# Design review: a nanobody against a Streptococcus suis DUF1642 protein

The starting design was a nanobody (VHH) modelled against a DUF1642 domain-containing protein from Streptococcus suis, which it met mainly through its CDR3 loop. None of these binders was made or assayed; all structures and effects on binding are predictions.

Target sequence, possibly a single domain of the protein: AWLDGYEVEQEQLYTVEIPNNGGTLILACINHAIKLVDGNKHLPGKFTKESIEYAGFDWALKWAKPAEVE

Starting nanobody: QVQLQESGGGLVQAGDSLRLSCAASGRTISDLNIGWFRQAPGKEREFVAGIYSRDGSTHYADFVKGRFTISRDNVKNTVYLQMNSLKPEDTAVYYCAADDGNYGILIEQMVKYWGQGTQVTVSS

Folding the sequences together gives this model.
Amino acid sequence: AWLDGYEVEQEQLYTVEIPNNGGTLILACINHAIKLVDGNKHLPGKFTKESIEYAGFDWALKWAKPAEVE
Amino acid sequence: QVQLQESGGGLVQAGDSLRLSCAASGRTISDLNIGWFRQAPGKEREFVAGIYSRDGSTHYADFVKGRFTISRDNVKNTVYLQMNSLKPEDTAVYYCAADDGNYGILIEQMVKYWGQGTQVTVSS
């Protein structure tokens, strides 16, 4: 939802799950950072598009799916 | 809009203590997820400690192992990192970091406000 002035915007969150031969690679939060990891061992994190780009995973946005907070 | 200014870094010997301060302006710190990351030369920046706006809880990276304590003073709008039993591997630039409190925990790439950093150097 939008808030006026200098208030925080609630940005859309995404999960990223990339098909990989025999499994899935995902973006997850590991030790307070966005990491690309094996989907068999971790659950996908929910991140803003901007944070995914900043983490160096803009190439993976083609697999991004909208996710809800919580 | 939010400005973070660290202080308290310096050169100390192994076993010494230091207290870092992060003075915030522009917003009340109780409304932020706020904390500390650090970066040693040639290494990735890593989380150290945080205080979260939702419940006021404190959280620490595993390497801290009870040596550091994060706290805040809402009157001075300042967050502190008390660092005890310092080791050479604690040598790094320490950055104050905050987000808007909407995402549960501090995540490096979701930090919105960064301080300029304060150097901590721990010699043998």

Residues are numbered sequentially along each chain, not by an antibody scheme, and all mutations are in the binder.

In CDR3, Tyr103 lay against target Leu13 and Thr48. Ile105 rested on target His32, to which Leu106 and Glu108 made backbone hydrogen bonds. Ile107 sat against target Cys29, Ala33 and Phe47, and Met110 against target Phe47 and Ser51. Gln109 fitted among target Ala33, Ile34, Ser51, Tyr54 and Ala55, hydrogen-bonding to the Ile34 backbone. In the framework, Glu44 formed a salt bridge with target Lys35, and the binder's own Phe47 leaned on target His32.

## The CDR3 edge and position 109

Asp100→Ser was predicted to be tolerated, with no real change. The aspartate had no lasting target contact and the serine only grazed target Glu9, so charge here probably mattered little. The starting design remained the parent, the design from which the next mutant was made.

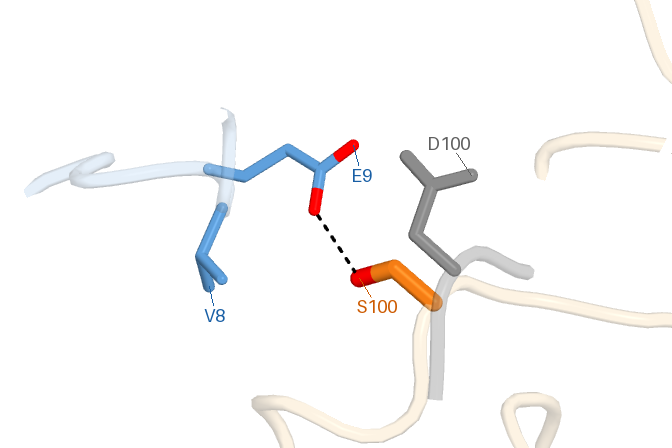
Asp100→Ser near target Val8 and Glu9, with the old side chain in gray, the new one in orange and target residues in blue. The close-ups each come from a single predicted structure, whose polar contacts are dashed; the text follows the consensus of the predictions, so the two can differ.

Gln109→Met came out far behind in the prediction and was dropped. The mutant could not be placed reliably on the target. Methionine has a similar reach to glutamine but lacks its amide, which suggests that the hydrogen bond to the target's Ile34 backbone mattered.

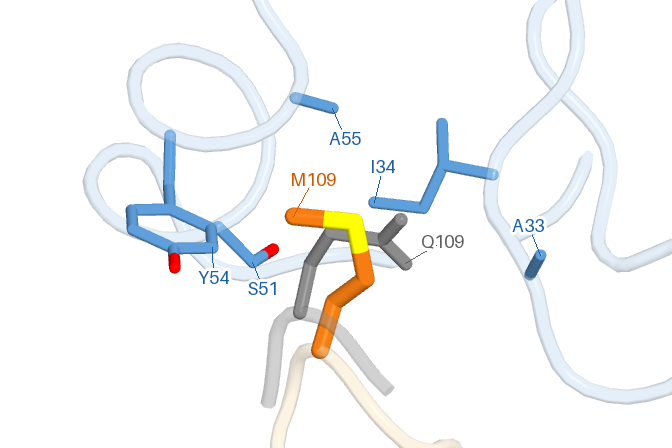
Gln109→Met among target Ala33, Ile34, Ser51, Tyr54 and Ala55.

For Gln109→Asn, the predicted effect was strongly negative, and the parent was kept. No credible binding mode emerged. Asparagine retains the amide but is one methylene shorter, perhaps too short to reach the backbone of target Ile34.

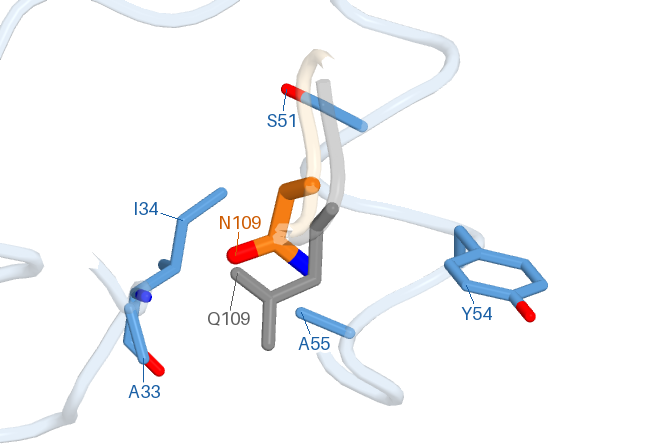
Gln109→Asn, overlaid on the parent's pose, with target Ile34, Ser51 and Tyr54.

## The stretch along target His32

Glu108→Leu was predicted to be advantageous and became the new parent. The main-chain hydrogen bond with target His32 survived, and leucine added a contact with target Ala33, which binder Gln109 no longer lay against. A nonpolar side chain plausibly suited the alanine's methyl group better than a carboxylate did.

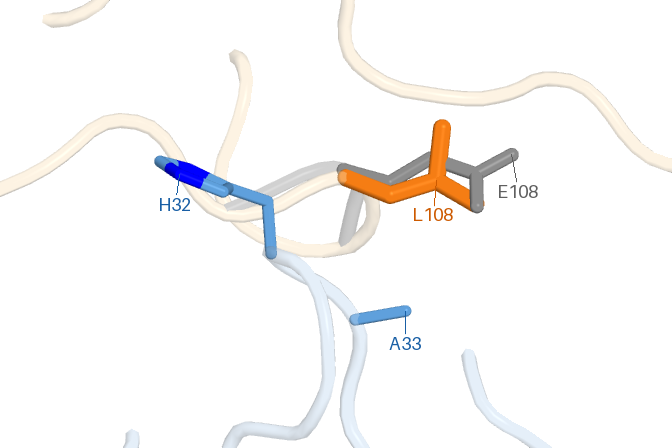
Glu108→Leu beside target His32 and Ala33.

Leu106→Phe was expected to be a weaker binder and was not kept. Both residues made the backbone hydrogen bond to target His32, so the contacts do not explain the difference.

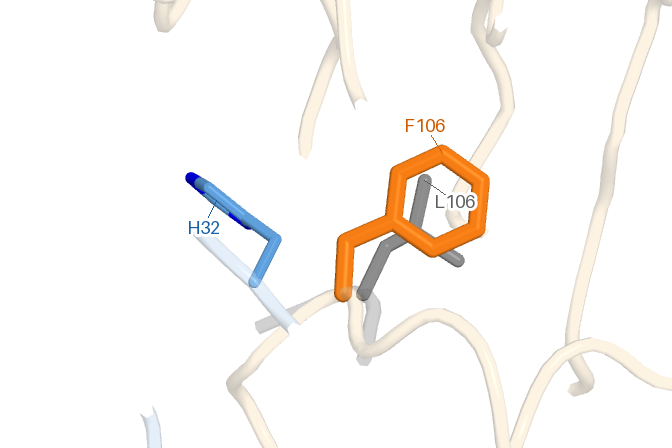
Leu106→Phe beside target His32.

Leu106→Asn was predicted to destabilize the complex severely and was discarded. Its position on the target was uncertain. Although the parent's bond to target His32 was a backbone one, the leucine side chain may have helped hold the loop in shape in a way a polar residue could not.

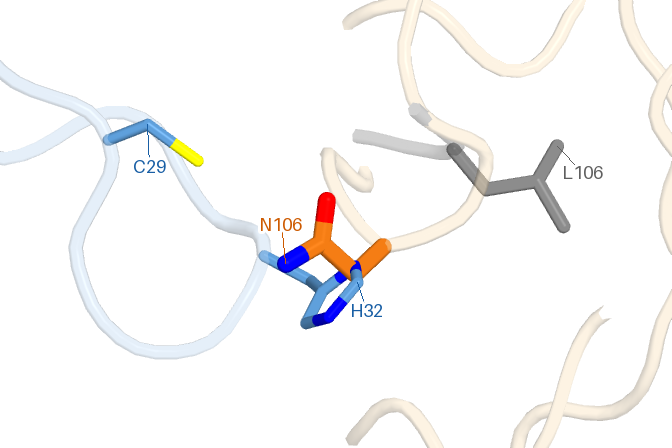
Leu106→Asn, placed on the parent's pose, with target Cys29 and His32.

## CDR2 and the site around target Ile34

The double mutant Arg54→Tyr/Gln109→Asn fell far behind the parent in the prediction, with no dependable placement. Binder Arg54, in CDR2, had only brushed target Glu70. The earlier result for Gln109→Asn alone could account for the loss, leaving the tyrosine's effect unknown.

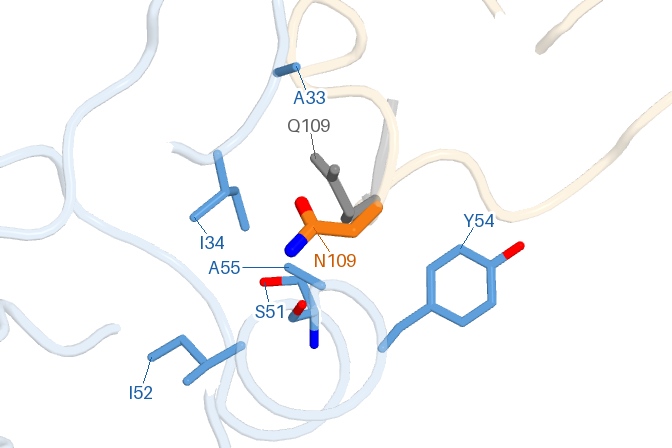
Gln109→Asn from the double mutant, overlaid on the parent's pose, with target Ile34, Ser51, Ile52 and Tyr54.

Gln109→Ala was predicted to be highly damaging. No convincing complex formed in the model. A methyl group could neither bond to the target's Ile34 backbone nor, presumably, fill the space beside target Ser51, Tyr54 and Ala55.

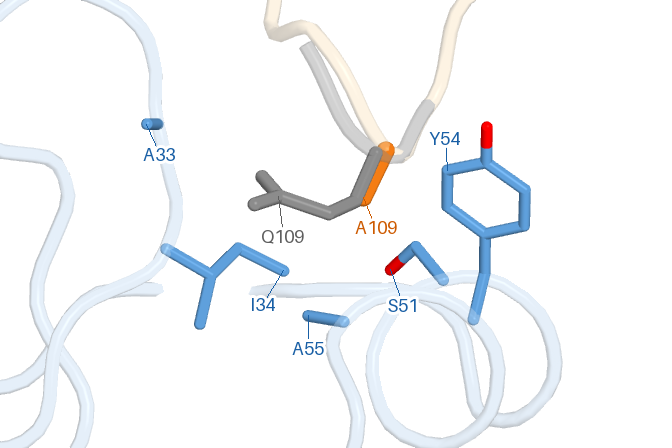
Gln109→Ala among target Ile34, Ser51, Tyr54 and Ala55.

Gln109→Ile was expected to be a much weaker binder, and the Glu108→Leu design stayed the parent. The binding mode was again unresolved. Hydrophobic bulk apparently could not stand in for an amide at the distance glutamine provided.

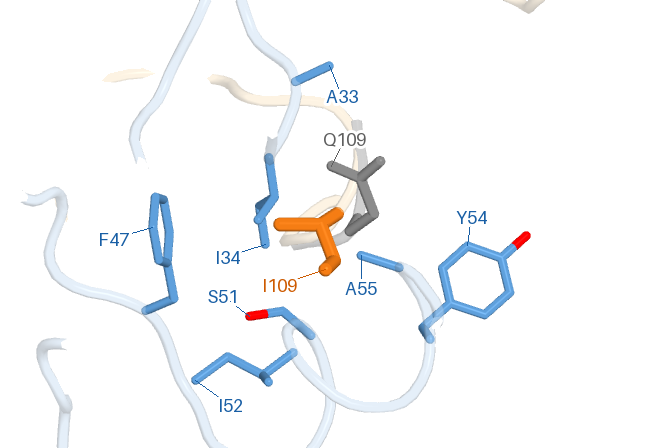
Gln109→Ile, set on the parent's pose, with target Ile34, Phe47, Ser51 and Tyr54.

## CDR3 from target Gln10 to Ala33

Asn102→Arg/Ile105→Ser came out ahead in the prediction and was carried forward alongside Leu108. Asn102 had rested against target Gln10, whereas arginine only skimmed target Val69. At position 105, isoleucine's packing against target His32 gave way to a backbone hydrogen bond with that residue. The added bond is a plausible source of the gain, but neither mutation was tried alone, so neither can be credited.

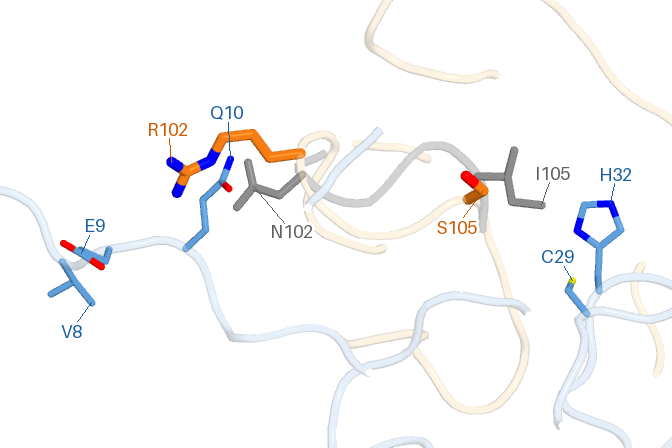
Asn102→Arg/Ile105→Ser with target Glu9, Gln10, Cys29 and His32.

The predicted effect of Tyr103→Asn/Leu108→Ile was negative, so the parent stood. By now Tyr103 made only glancing contact with target Gln10, Glu11 and Val69; asparagine did likewise and also grazed target Leu13. Ile108 kept the main-chain bond with target His32 and the contact with Ala33, while binder Ile107 gained a contact with His32. These small shifts do not explain the loss or show which mutation caused it.

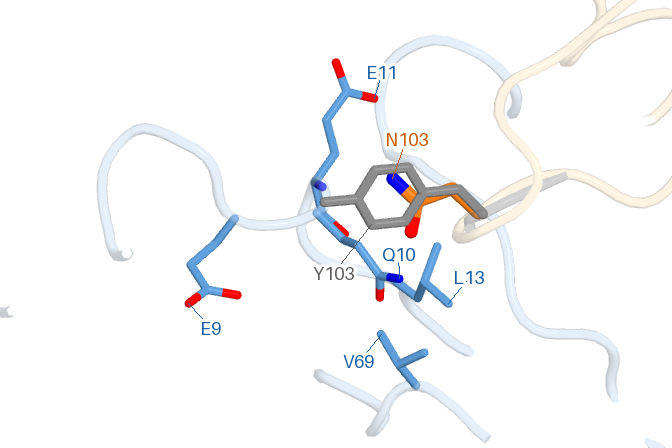
Tyr103→Asn near target Gln10, Glu11, Leu13 and Val69.

Tyr103→Thr/Ile107→Phe was predicted to be very damaging and was set aside. The mutant had no trustworthy placement. Tyr103 had been peripheral, while Ile107 had nestled against target Cys29, Ala33 and Phe47. Crowding by the larger ring is a reasonable inference, though the two mutations were not separated.

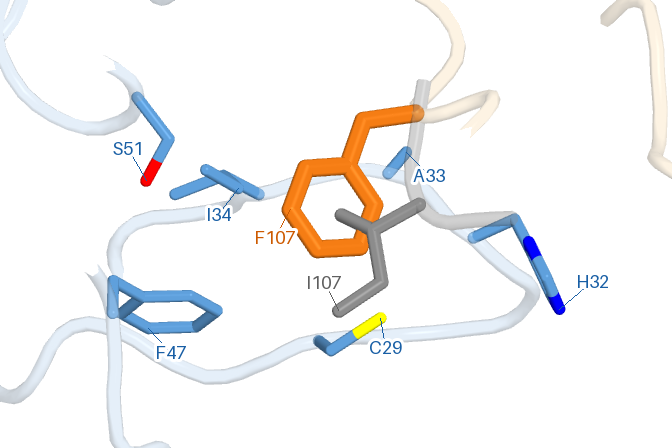
Ile107→Phe with target Cys29, His32, Ala33 and Phe47.

Leu106→Tyr came out far behind in the prediction and was not adopted. The backbone hydrogen bond to target His32 persisted, so the contacts offer no cause. Together with the phenylalanine and asparagine mutants, this suggests that the loop depended on leucine's size and aliphatic character.

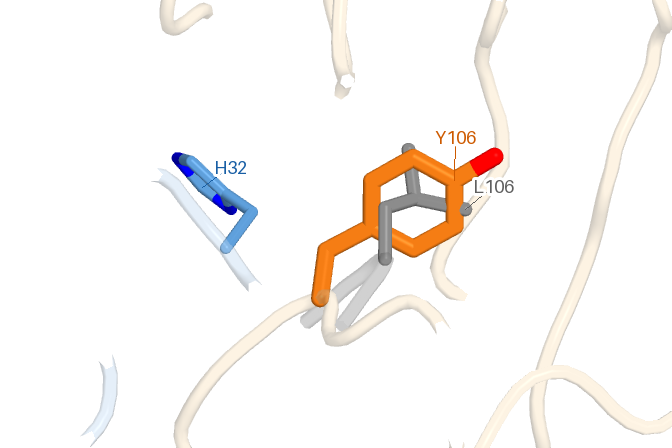
Leu106→Tyr beside target His32.

## The patch at target Phe47 and Ser51, and the CDR2 rim

Gln109→Asn/Met110→Gln was predicted to destabilize the complex greatly, leaving the parent in place. No reliable bound arrangement was found. The pair shortened the amide side chain that reached target Ile34 and put a polar residue where methionine had met target Phe47 and Ser51. Since Gln109→Asn was already costly alone, the result says little about position 110.

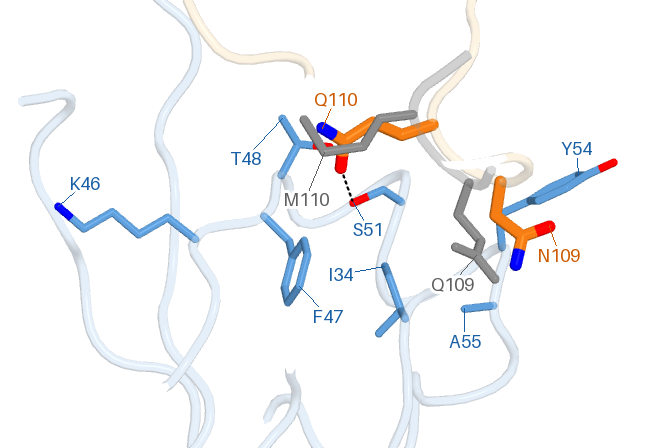
Gln109→Asn/Met110→Gln with target Ile34, Phe47, Ser51 and Tyr54.

Tyr52→Ile was about level with the parent in the prediction and was not carried forward. This CDR2 tyrosine had lightly touched target His32, and isoleucine made no consistent contact, so that touch probably contributed little.

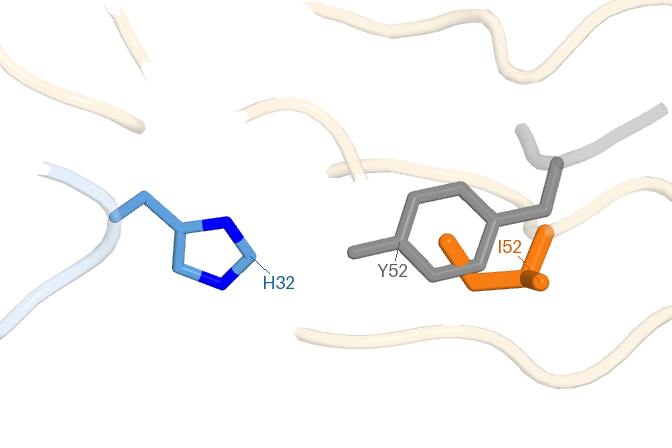
Tyr52→Ile near target His32.

For Ile107→Phe/Met110→Ala, the predicted effect was strongly negative, and the parent was retained. The mutant's position on the target was poorly defined. Both original side chains had lain against target Phe47, and enlarging one while truncating the other may have spoiled their fit. Both mutants carrying Phe107 fared badly, but each had a second mutation.

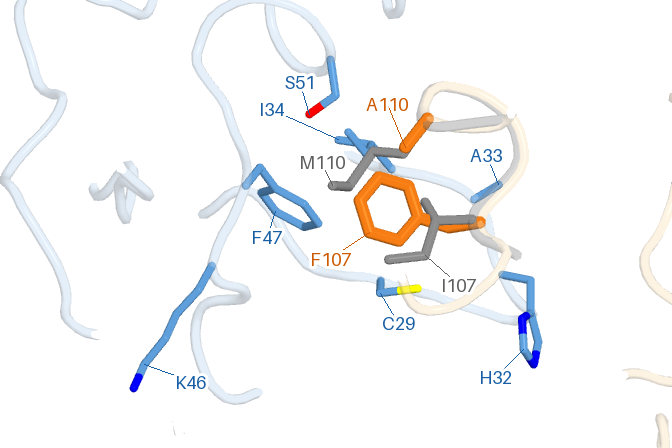
Ile107→Phe/Met110→Ala with target Cys29, Ala33, Phe47 and Ser51.

## The interface as a whole

The best design carried Asn102→Arg/Ile105→Ser/Glu108→Leu. It was expected to be a much stronger binder than the starting nanobody, although confidence in its modelled interface was only moderate.

Final nanobody: QVQLQESGGGLVQAGDSLRLSCAASGRTISDLNIGWFRQAPGKEREFVAGIYSRDGSTHYADFVKGRFTISRDNVKNTVYLQMNSLKPEDTAVYYCAADDGRYGSLILQMVKYWGQGTQVTVSS

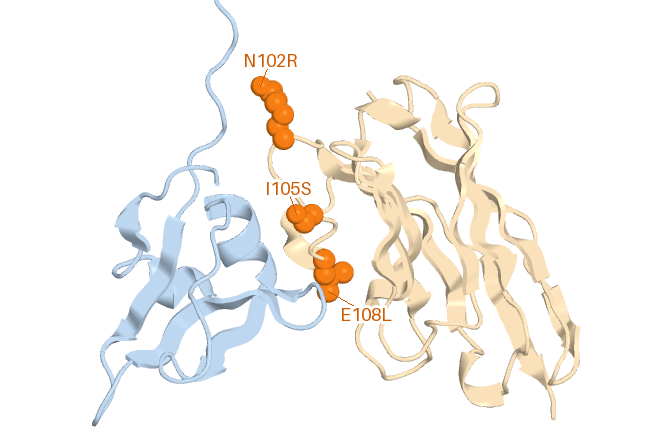
The final complex, with the target in pale blue, the binder in pale orange and the side chains of Arg102, Ser105 and Leu108 as orange spheres.

The predictions favor a binder whose CDR3 positions 105 to 110 carry the interface, with backbone hydrogen bonds to target His32 from positions 105, 106 and 108. The clearest preference is for glutamine at 109, whose amide reaches the target's Ile34 backbone. Leucine is favored at 106, and also at 108 against target Ala33, while Arg102 and Ser105 are supported only as a pair. Ile107 and Met110 supply nonpolar contact with target Phe47 and are best kept, though they were changed only in double mutants. Framework Glu44 and Phe47 retained their contacts with target Lys35 and His32 but were never varied.

The predictions argue against shorter or nonpolar replacements at 109, aromatic residues or asparagine at 106 and, less certainly, a bulky ring at 107. Binder positions 52 and 100 each tolerated the one mutation tried, without predicted gain.